Design review of a minibinder against a phage LAGLIDADG homing endonuclease domain-containing protein

The starting design was a helical minibinder of 80 residues that laid its first two helices against a homing endonuclease LAGLIDADG domain-containing protein from an uncultured Caudovirales phage.

Target sequence: MSKSTGKLHGEINYITDTQAAYIAGMIDADGTVTVGQGTTHLPQPMVLVVNTNYELIDWLKAVVGAGCAYRTKTSPTRPDQDQTKWNPVHRYQLTGLKAVSLLRLCMPYMIVKKQKAELVVQLPQRGRDFNIKCPDDLRVRAGEIRQAMLKLNHRGYIAPGYE

Starting design: SKKYSDEDAENKLNEIKHVGVDDLIDEVEDLLYDVVDDPNIKLTDQDVKDLKYILKQLKKFGSDSLRDKTYEIAKKFYLQ

Predicted starting complex, target first:
Amino acid sequence: MSKSTGKLHGEINYITDTQAAYIAGMIDADGTVTVGQGTTHLPQPMVLVVNTNYELIDWLKAVVGAGCAYRTKTSPTRPDQDQTKWNPVHRYQLTGLKAVSLLRLCMPYMIVKKQKAELVVQLPQRGRDFNIKCPDDLRVRAGEIRQAMLKLNHRGYIAPGYE
Amino acid sequence: SKKYSDEDAENKLNEIKHVGVDDLIDEVEDLLYDVVDDPNIKLTDQDVKDLKYILKQLKKFGSDSLRDKTYEIAKKFYLQ
């Protein structure tokens, strides 16, 4: 008798409006909404949150019901002389259609990264036949979305009179 | 010139290492899709056959006993 996963592809837990608003605040303040680079089938949606508090990261994984939480080391942006005070950070990582599902729920409450989330949720989905290469028109559309995301990064750093 | 930045490769490998078994099926499927789309050929025919076997066994039994093998194949593919 075969087993399958208990979740449909792309499914996450039910998330209340209060939880979605809190997670949106975490993503806006300390998270990253992006697409992966260098994949050959399609770039994947990605939500990252990093924090020194493991209980927050474990809570996030438990509420979403998907993704992974693990410890990692981070180098300081500017190295301090006293490396004995360097703490590991905890990282929550969610990718693919599950990241899209989370972002759709959080978008009404997002401000800083909302435009990126609106682009990421439009990434095309590949067909599920391993014997067929990803169609070129999906790669073109994903490339357009990646370029639009790069332009949002430049606007956030305001060229200008600034160029 | 690399197809997978060091950061993207590390993110994929950490997913395979750390996701729950229910999610590992999705990770193996994603790896197979990347392999099908990439004519670059660090993987042998046997590696591809092993991934297809692993996917079948995960779907049938739901055991993560094959996670380490999945991880080693993914390292070959994503780390150039």
């Amino acid at each position: 008798m075969s087993k399958s996963t208990g979740k449909l592809h792309g499914e996450i837990n039910y998330i209340t409006d209060t939880q979605a608003a809190y997670i949106a605040g975490m993503i806006d303040a300390d998270g990253t909404v992006t697409v992966g680079q260098g994949t050959t089938h399609l770039p994947q949606p990605m939500v990252l949150v990093v924090n020194t508090n493991y209980e927050l990261i474990d809570w996030l994984k438990a509420v979403v019901g998907a993704g992974c939480a693990y410890r990692t080391k981070t180098s300081p942006t500017r190295p301090d002389q006293d490396q004995t005070k360097w703490n590991p950070v905890h990282r929550y990582q969610l990718t693919g259609l599950k990241a899209v599902s989370l972002l759709r729920l959080c978008m009404p409450y997002m401000i800083v990264k909302k435009q990126k989330a609106e682009l990421v949720v439009q990434l095309p989905q590949r067909g599920r036949d391993f014997n067929i290469k990803c169609p070129d028109d999906l790669r073109v559309r994903a490339g357009e979305i990646r370029q639009a995301m790069l332009k949002l990064n430049h606007r956030g750093y305001i060229a200008p009179g600034y160029e | 010139s690399k197809k997978y930045s060091d950061e993207d490769a590390e993110n994929k490998l950490n997913e395979i290492k750390h996701v729950g078994v229910d999610d590992l099926i999705d990770e193996v499927e994603d790896l197979l899709y990347d392999v099908v789309d990439d004519p670059n050929i660090k993987l042998t025919d046997q590696d591809v056959k092993d991934l297809k076997y692993i996917l079948k066994q995960l779907k049938k039994f739901g055991s993560d006993s094959l996670r380490d093998k999945t991880y080693e194949i993914a390292k070959k593919f994503y780390l150039q």

Binder helix 1 crossed the target's strands, where its Asn11, Asn14 and Glu15 hydrogen-bonded to a surface formed by target Tyr70, Arg91, Gln93 and Thr95. The acidic helix 2 formed salt bridges with target Lys98, Arg126, Arg128 and Arg139, while binder Leu32, Tyr33 and, from helix 3, Leu55 gathered around target Phe130. All structures and effects of sequence changes came from computer predictions, and none was measured. Each round began from the best design so far, and only improvements were carried forward.

1. With D23I and D38G, the design was far less likely to bind, by the model. Binder Asp23 had formed a salt bridge with target Lys98, and binder Asp38 had rested against target Thr40. The variant could not be placed reliably, so its contacts were unknown. Losing the charge pair or loosening the loop with glycine could each have contributed.

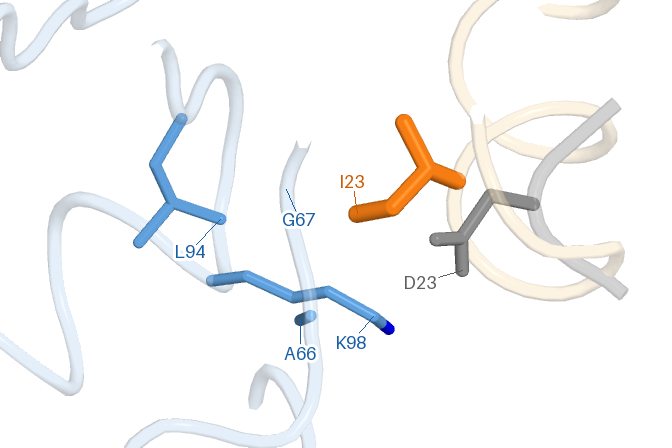
D23I is shown near target Ala66, Gly67, Leu94 and Lys98, with the old side chain gray, the new one orange and target residues blue. Only one of the repeated predictions is pictured each time, with dashes for its possible hydrogen bonds; the text goes by what most predictions agree on, which may be fewer bonds.

2. D22E left the modelled interaction about the same. The aspartate in binder helix 2 had touched target Thr5, whereas the longer glutamate found no lasting partner, suggesting that this contact mattered little.

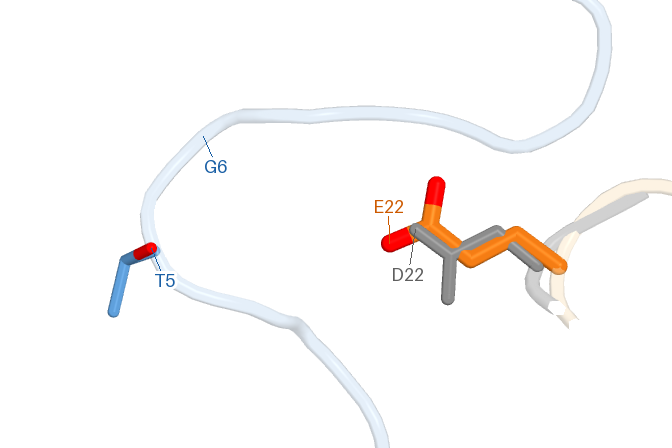
D22E is shown beside target Thr5 and Gly6.

3. L58W performed on a par with the starting design in silico. Neither leucine nor tryptophan at this helix 3 position made steady contact with the target, so the large ring apparently had no target surface to cover.

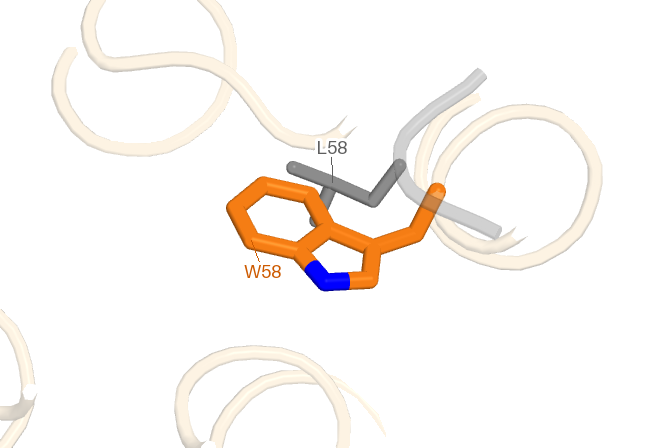
L58W is shown with no target residue close enough to draw.

4. The pair K12L and D22Y was predicted to bind more weakly. Binder Lys12 had hydrogen-bonded to target Gln44, but leucine, with no polar group on its side chain, only grazed target Gln44 and Gln93. Binder Tyr22 lay against target Gly6 instead of Thr5, and helix 2 lost contacts with target His41. The missing hydrogen bond was a plausible cause, although neither substitution was tried alone.

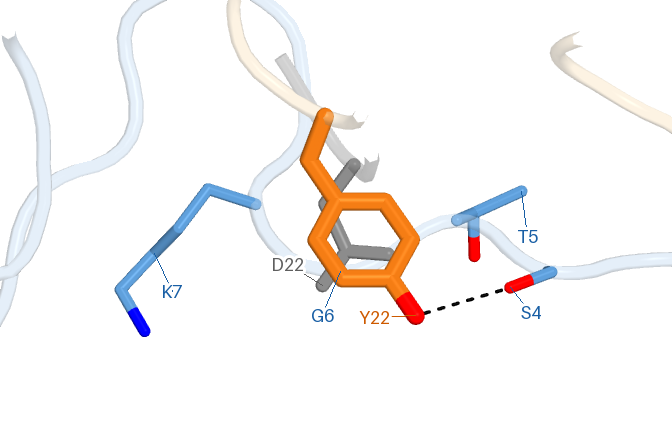
D22Y is shown alongside target Ser4, Thr5, Gly6 and Lys7.

5. K59H made no appreciable difference to predicted binding. The lysine in binder helix 3 had only brushed target Lys3, and histidine engaged nothing consistently, so there seemed little to lose or gain in the exchange.

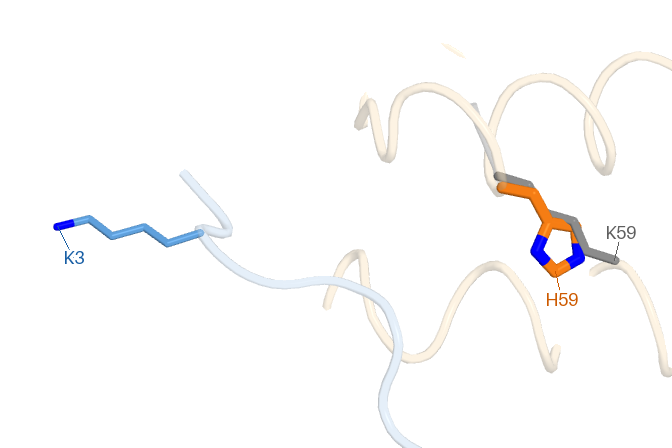
K59H is shown near target Lys3.

6. E15D underperformed the starting design in silico. Binder Glu15 had both hydrogen-bonded to and lain against target Gln93 and Thr95. Aspartate kept the charge and the hydrogen bonds but, being one methylene shorter, lost the close fit against Thr95. This suggested that reach across the strand surface mattered here.

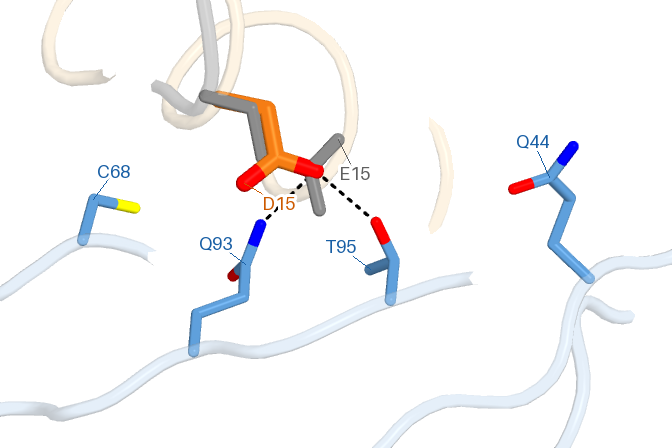
E15D is shown facing target Gln44, Cys68, Gln93 and Thr95.

7. After Y4F, the design was about as likely to bind, by the model. Phenylalanine in the binder's N-terminal loop sat against target Gly38 as tyrosine had, so the hydroxyl appeared dispensable.

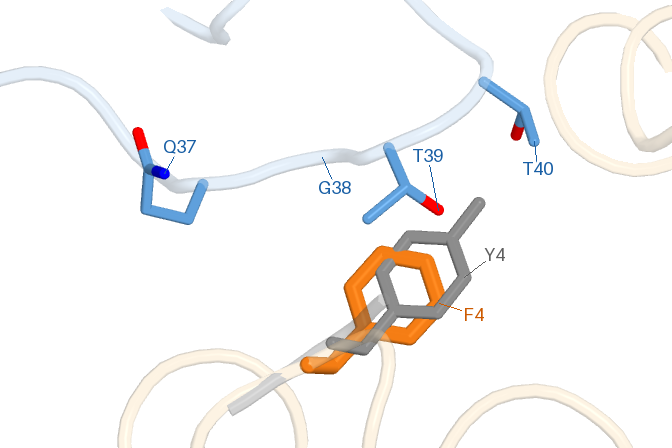
Y4F is shown beside the target loop from Gln37 to Thr40.

8. The modelled interaction got weaker with N14S and K60Q. Binder Ser14 still touched target Tyr70 but lacked the hydrogen bond that asparagine had made to it. Binder Gln60 gave up lysine's faint contacts with target Ser2 and Lys3. Serine's shorter reach may have been costly in this pose, but the two effects could not be separated.

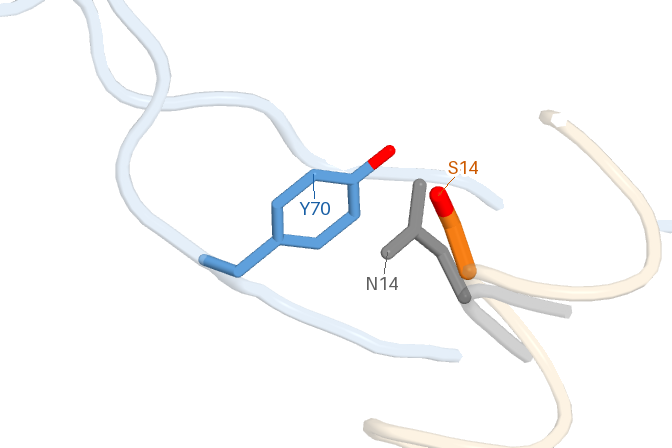
N14S is shown next to target Tyr70.

9. D22Q was predicted to bind about as tightly as the starting design. Like glutamate before it, glutamine left target Thr5 and gained no stable partner. The similar results for acid and amide implied that negative charge at binder position 22 contributed little.

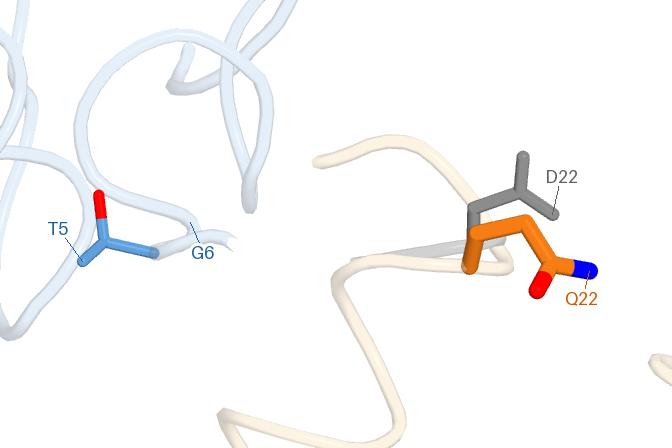
D22Q is shown near target Thr5 and Gly6.

10. Together, Y4N, D38E and G62N left performance in silico essentially unchanged. Binder Asn4 lost the ring's contact with target Gly38, binder Glu38 traded contact with target Thr40 for a hydrogen bond to target His41, and binder position 62 stayed out of the interface. Gains and losses may have cancelled, or each may have been small.

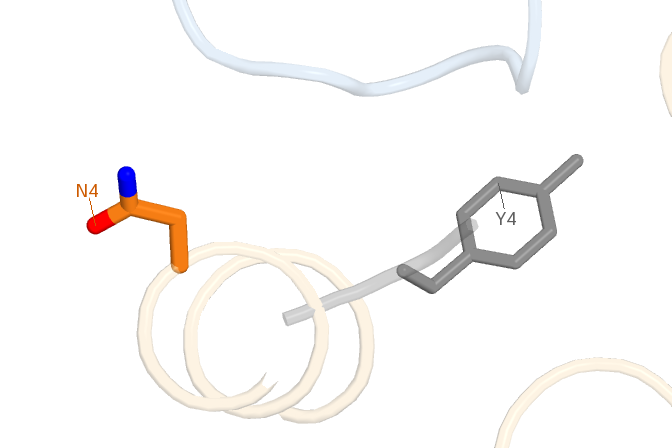
Y4N is shown with the old binder laid onto the new pose and no target residue near enough to draw.

11. D34E neither strengthened nor weakened the modelled interaction noticeably. Binder Asp34 had hydrogen-bonded to target His41, while the longer glutamate only skimmed target Thr39 and His41. That bond therefore seemed inessential in the starting pose.

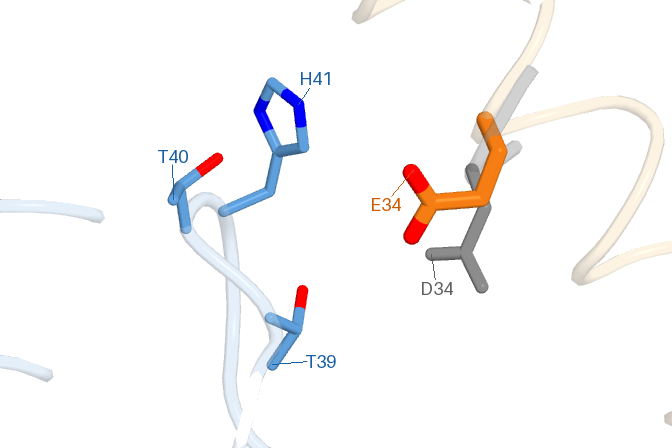
D34E is shown by target Thr39, Thr40 and His41.

12. F61R roughly matched the starting design in silico. The phenylalanine in binder helix 3 had made only glancing contact with target Lys3, and arginine held no steady contact. The position was probably too peripheral for even this large chemical change to register.

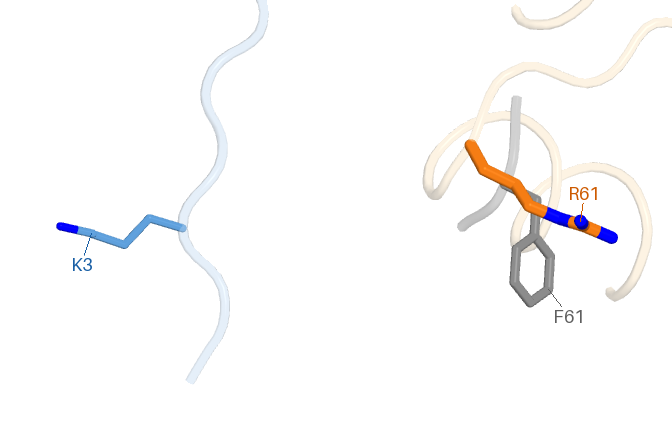
F61R is shown with target Lys3.

13. E15M was predicted to bind more tightly and became the best design so far. Methionine gave up glutamate's hydrogen bonds to target Gln93 and Thr95 but still lay against both residues. Taken with E15D, which kept those bonds and fared worse, this suggested that the site rewarded surface coverage over hydrogen bonding. A long, flexible, uncharged side chain could cover the strand without the cost of stripping water from a carboxylate.

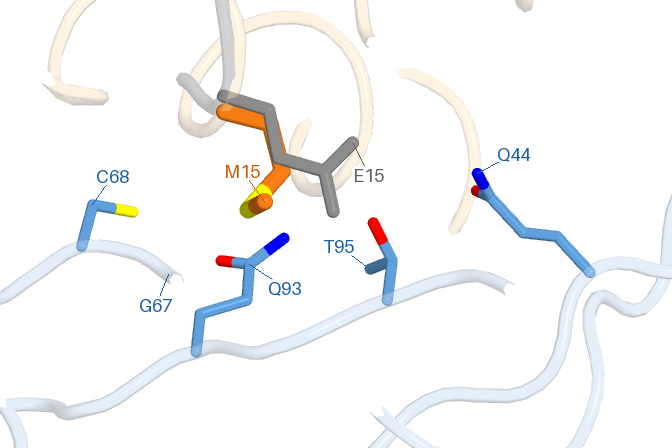
E15M is shown among target Gln44, Gly67, Cys68, Gln93 and Thr95.

14. Y4A outperformed the Met15 design in silico and was kept. Binder Tyr4 had by then been resting on target Thr40, whereas alanine scarcely reached target Gln37. The pose shifted, bringing binder Asp34, Val36 and Pro39 against target Thr40, Lys133 and His41, respectively. The benefit probably came from this reseating. Removing the ring was not clearly enough in itself, since Y4N had brought no gain in a different combination.

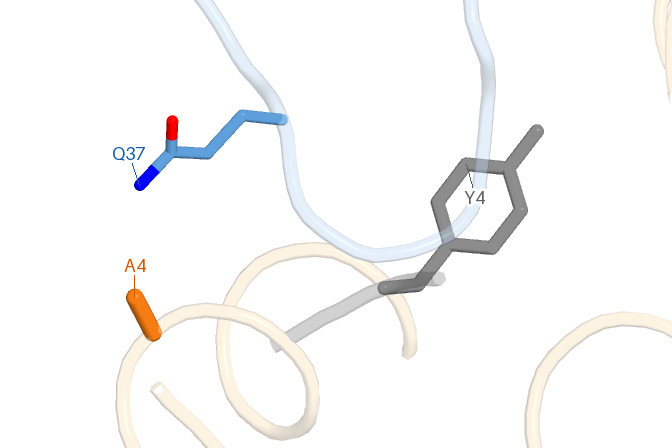
Y4A is shown near target Gln37, with the old binder laid onto the new pose.

15. With V19G, D22S and D47E, the modelled interaction got stronger, and all three were carried forward. Binder Asp22 had no steady partner at this stage, but serine hydrogen-bonded to target Lys98 through both backbone and side chain. Binder Gly19 largely surrendered valine's contacts with target Gly67 and Cys68, while binder Met15 settled onto both and binder Asp23 onto Gly67, perhaps using the vacated space. Binder position 47 remained outside the interface. This round alone could not apportion the credit.

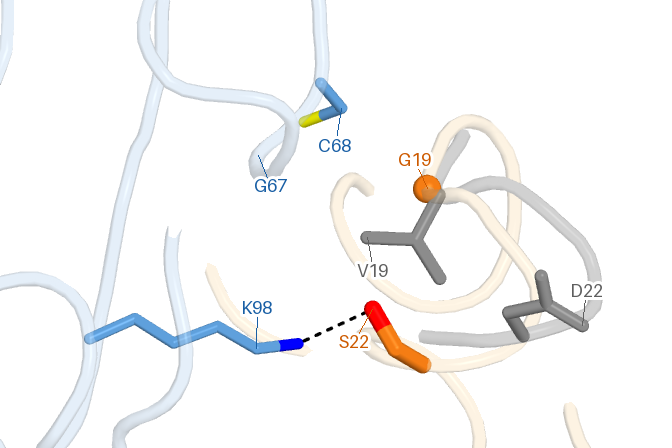
V19G and D22S are shown with target Gly67, Cys68 and Lys98.

16. S1A, N14S and Y33F left predicted binding level with the best design so far and were not kept. Binder Phe33 lost tyrosine's hydrogen bond to the backbone of target Gly127 and its contact with target His41, yet lay against target Arg126, Arg128 and Phe130, suggesting that the ring did most of the work. Unlike in round 8, binder Ser14 kept the hydrogen bond to target Tyr70, which may explain why it was tolerated. Binder position 1 had no steady partner either way.

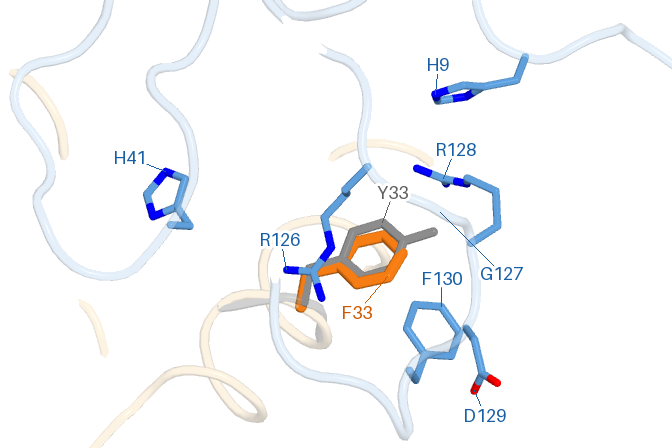
Y33F is shown among target His9, His41 and the loop from Arg126 to Phe130.

17. A4R and K59E made the design more likely to bind, by the model, and both were retained. Where alanine had touched target Gln37, binder Arg4 hydrogen-bonded to target Thr40 and the backbone of target Gly38. Binder Glu59 replaced an unengaged lysine and formed a salt bridge with target Arg128, a pairing that histidine had not offered in round 5. A long hydrogen-bond donor plausibly suited the first loop and an acid the second, though neither substitution was isolated.

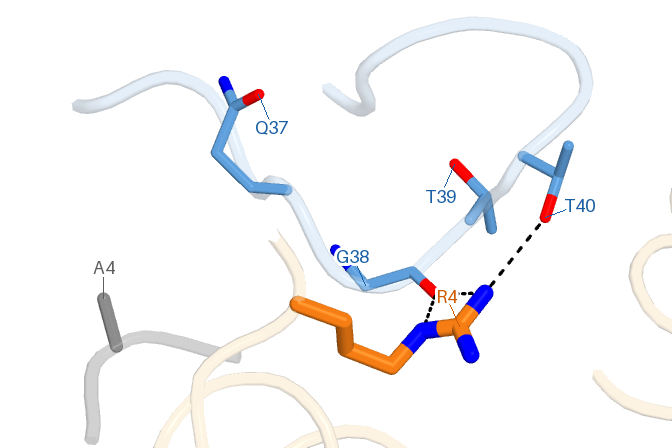
A4R is shown beside target Gln37, Gly38, Thr39 and Thr40, with the old binder laid onto the new pose.

18. The reversal S22D was predicted to bind more weakly and was dropped. Despite its complementary charge, aspartate lost serine's hydrogen bonds to target Lys98 and only brushed that residue and the target's N-terminal stretch. Binder Arg4 also lost its hold on target Gly38 and Thr40. This single substitution supported a contribution from binder Ser22 itself, perhaps through both its own bonds and the seating of the binder.

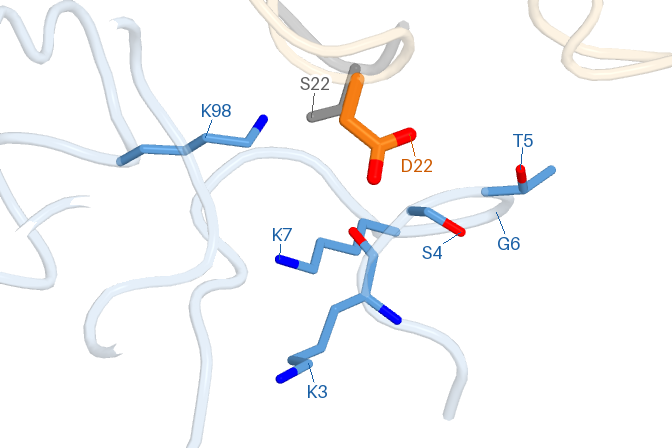
S22D is shown near target Lys98 and the stretch from Lys3 to Lys7.

The best design overall came from round 17 and far outperformed the start in silico, with a confidently predicted interface. Its net substitutions were Y4R, E15M, V19G, D22S, D47E and K59E.

Final design: SKKRSDEDAENKLNMIKHGGVSDLIDEVEDLLYDVVDDPNIKLTDQEVKDLKYILKQLEKFGSDSLRDKTYEIAKKFYLQ

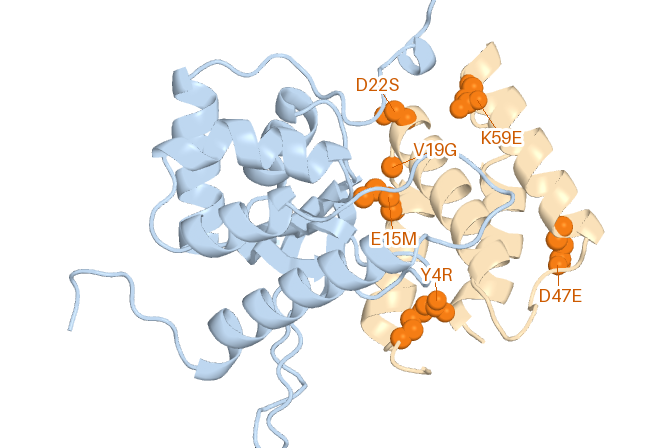
The final complex is shown with the target pale blue, the binder pale orange and the side chains that differ from the start as orange spheres.

Over the target's strands, the predictions favored a long, uncharged side chain at binder position 15, where methionine covered target Gly67, Cys68, Gln93 and Leu94. Polar neighbors framed it, with binder Asn11 bonding to target Arg91 and Gln93, and binder Asn14 to target Tyr70. At target Lys98, they favored a small hydroxyl-bearing residue at binder position 22, beside salt bridges from binder Asp23 and Asp26.

Around target Phe130, the preferred design kept hydrophobic binder Leu32 and Leu55 and an aromatic ring at position 33. Acids met the nearby arginines: binder Glu29 and Glu59 paired with target Arg128, and binder Asp37 with target Arg126 and Arg139. At binder position 4, alanine was favored over tyrosine, and arginine did better still when accompanied by Glu59.

The predictions argued against aspartate at binder positions 15 and 22. Less certainly, because the substitutions came in pairs, they disfavored removing binder Asp23 and Asp38 together or giving up the hydrogen bond to target Tyr70. Changes to helix 3 that reached no target partner brought no predicted benefit.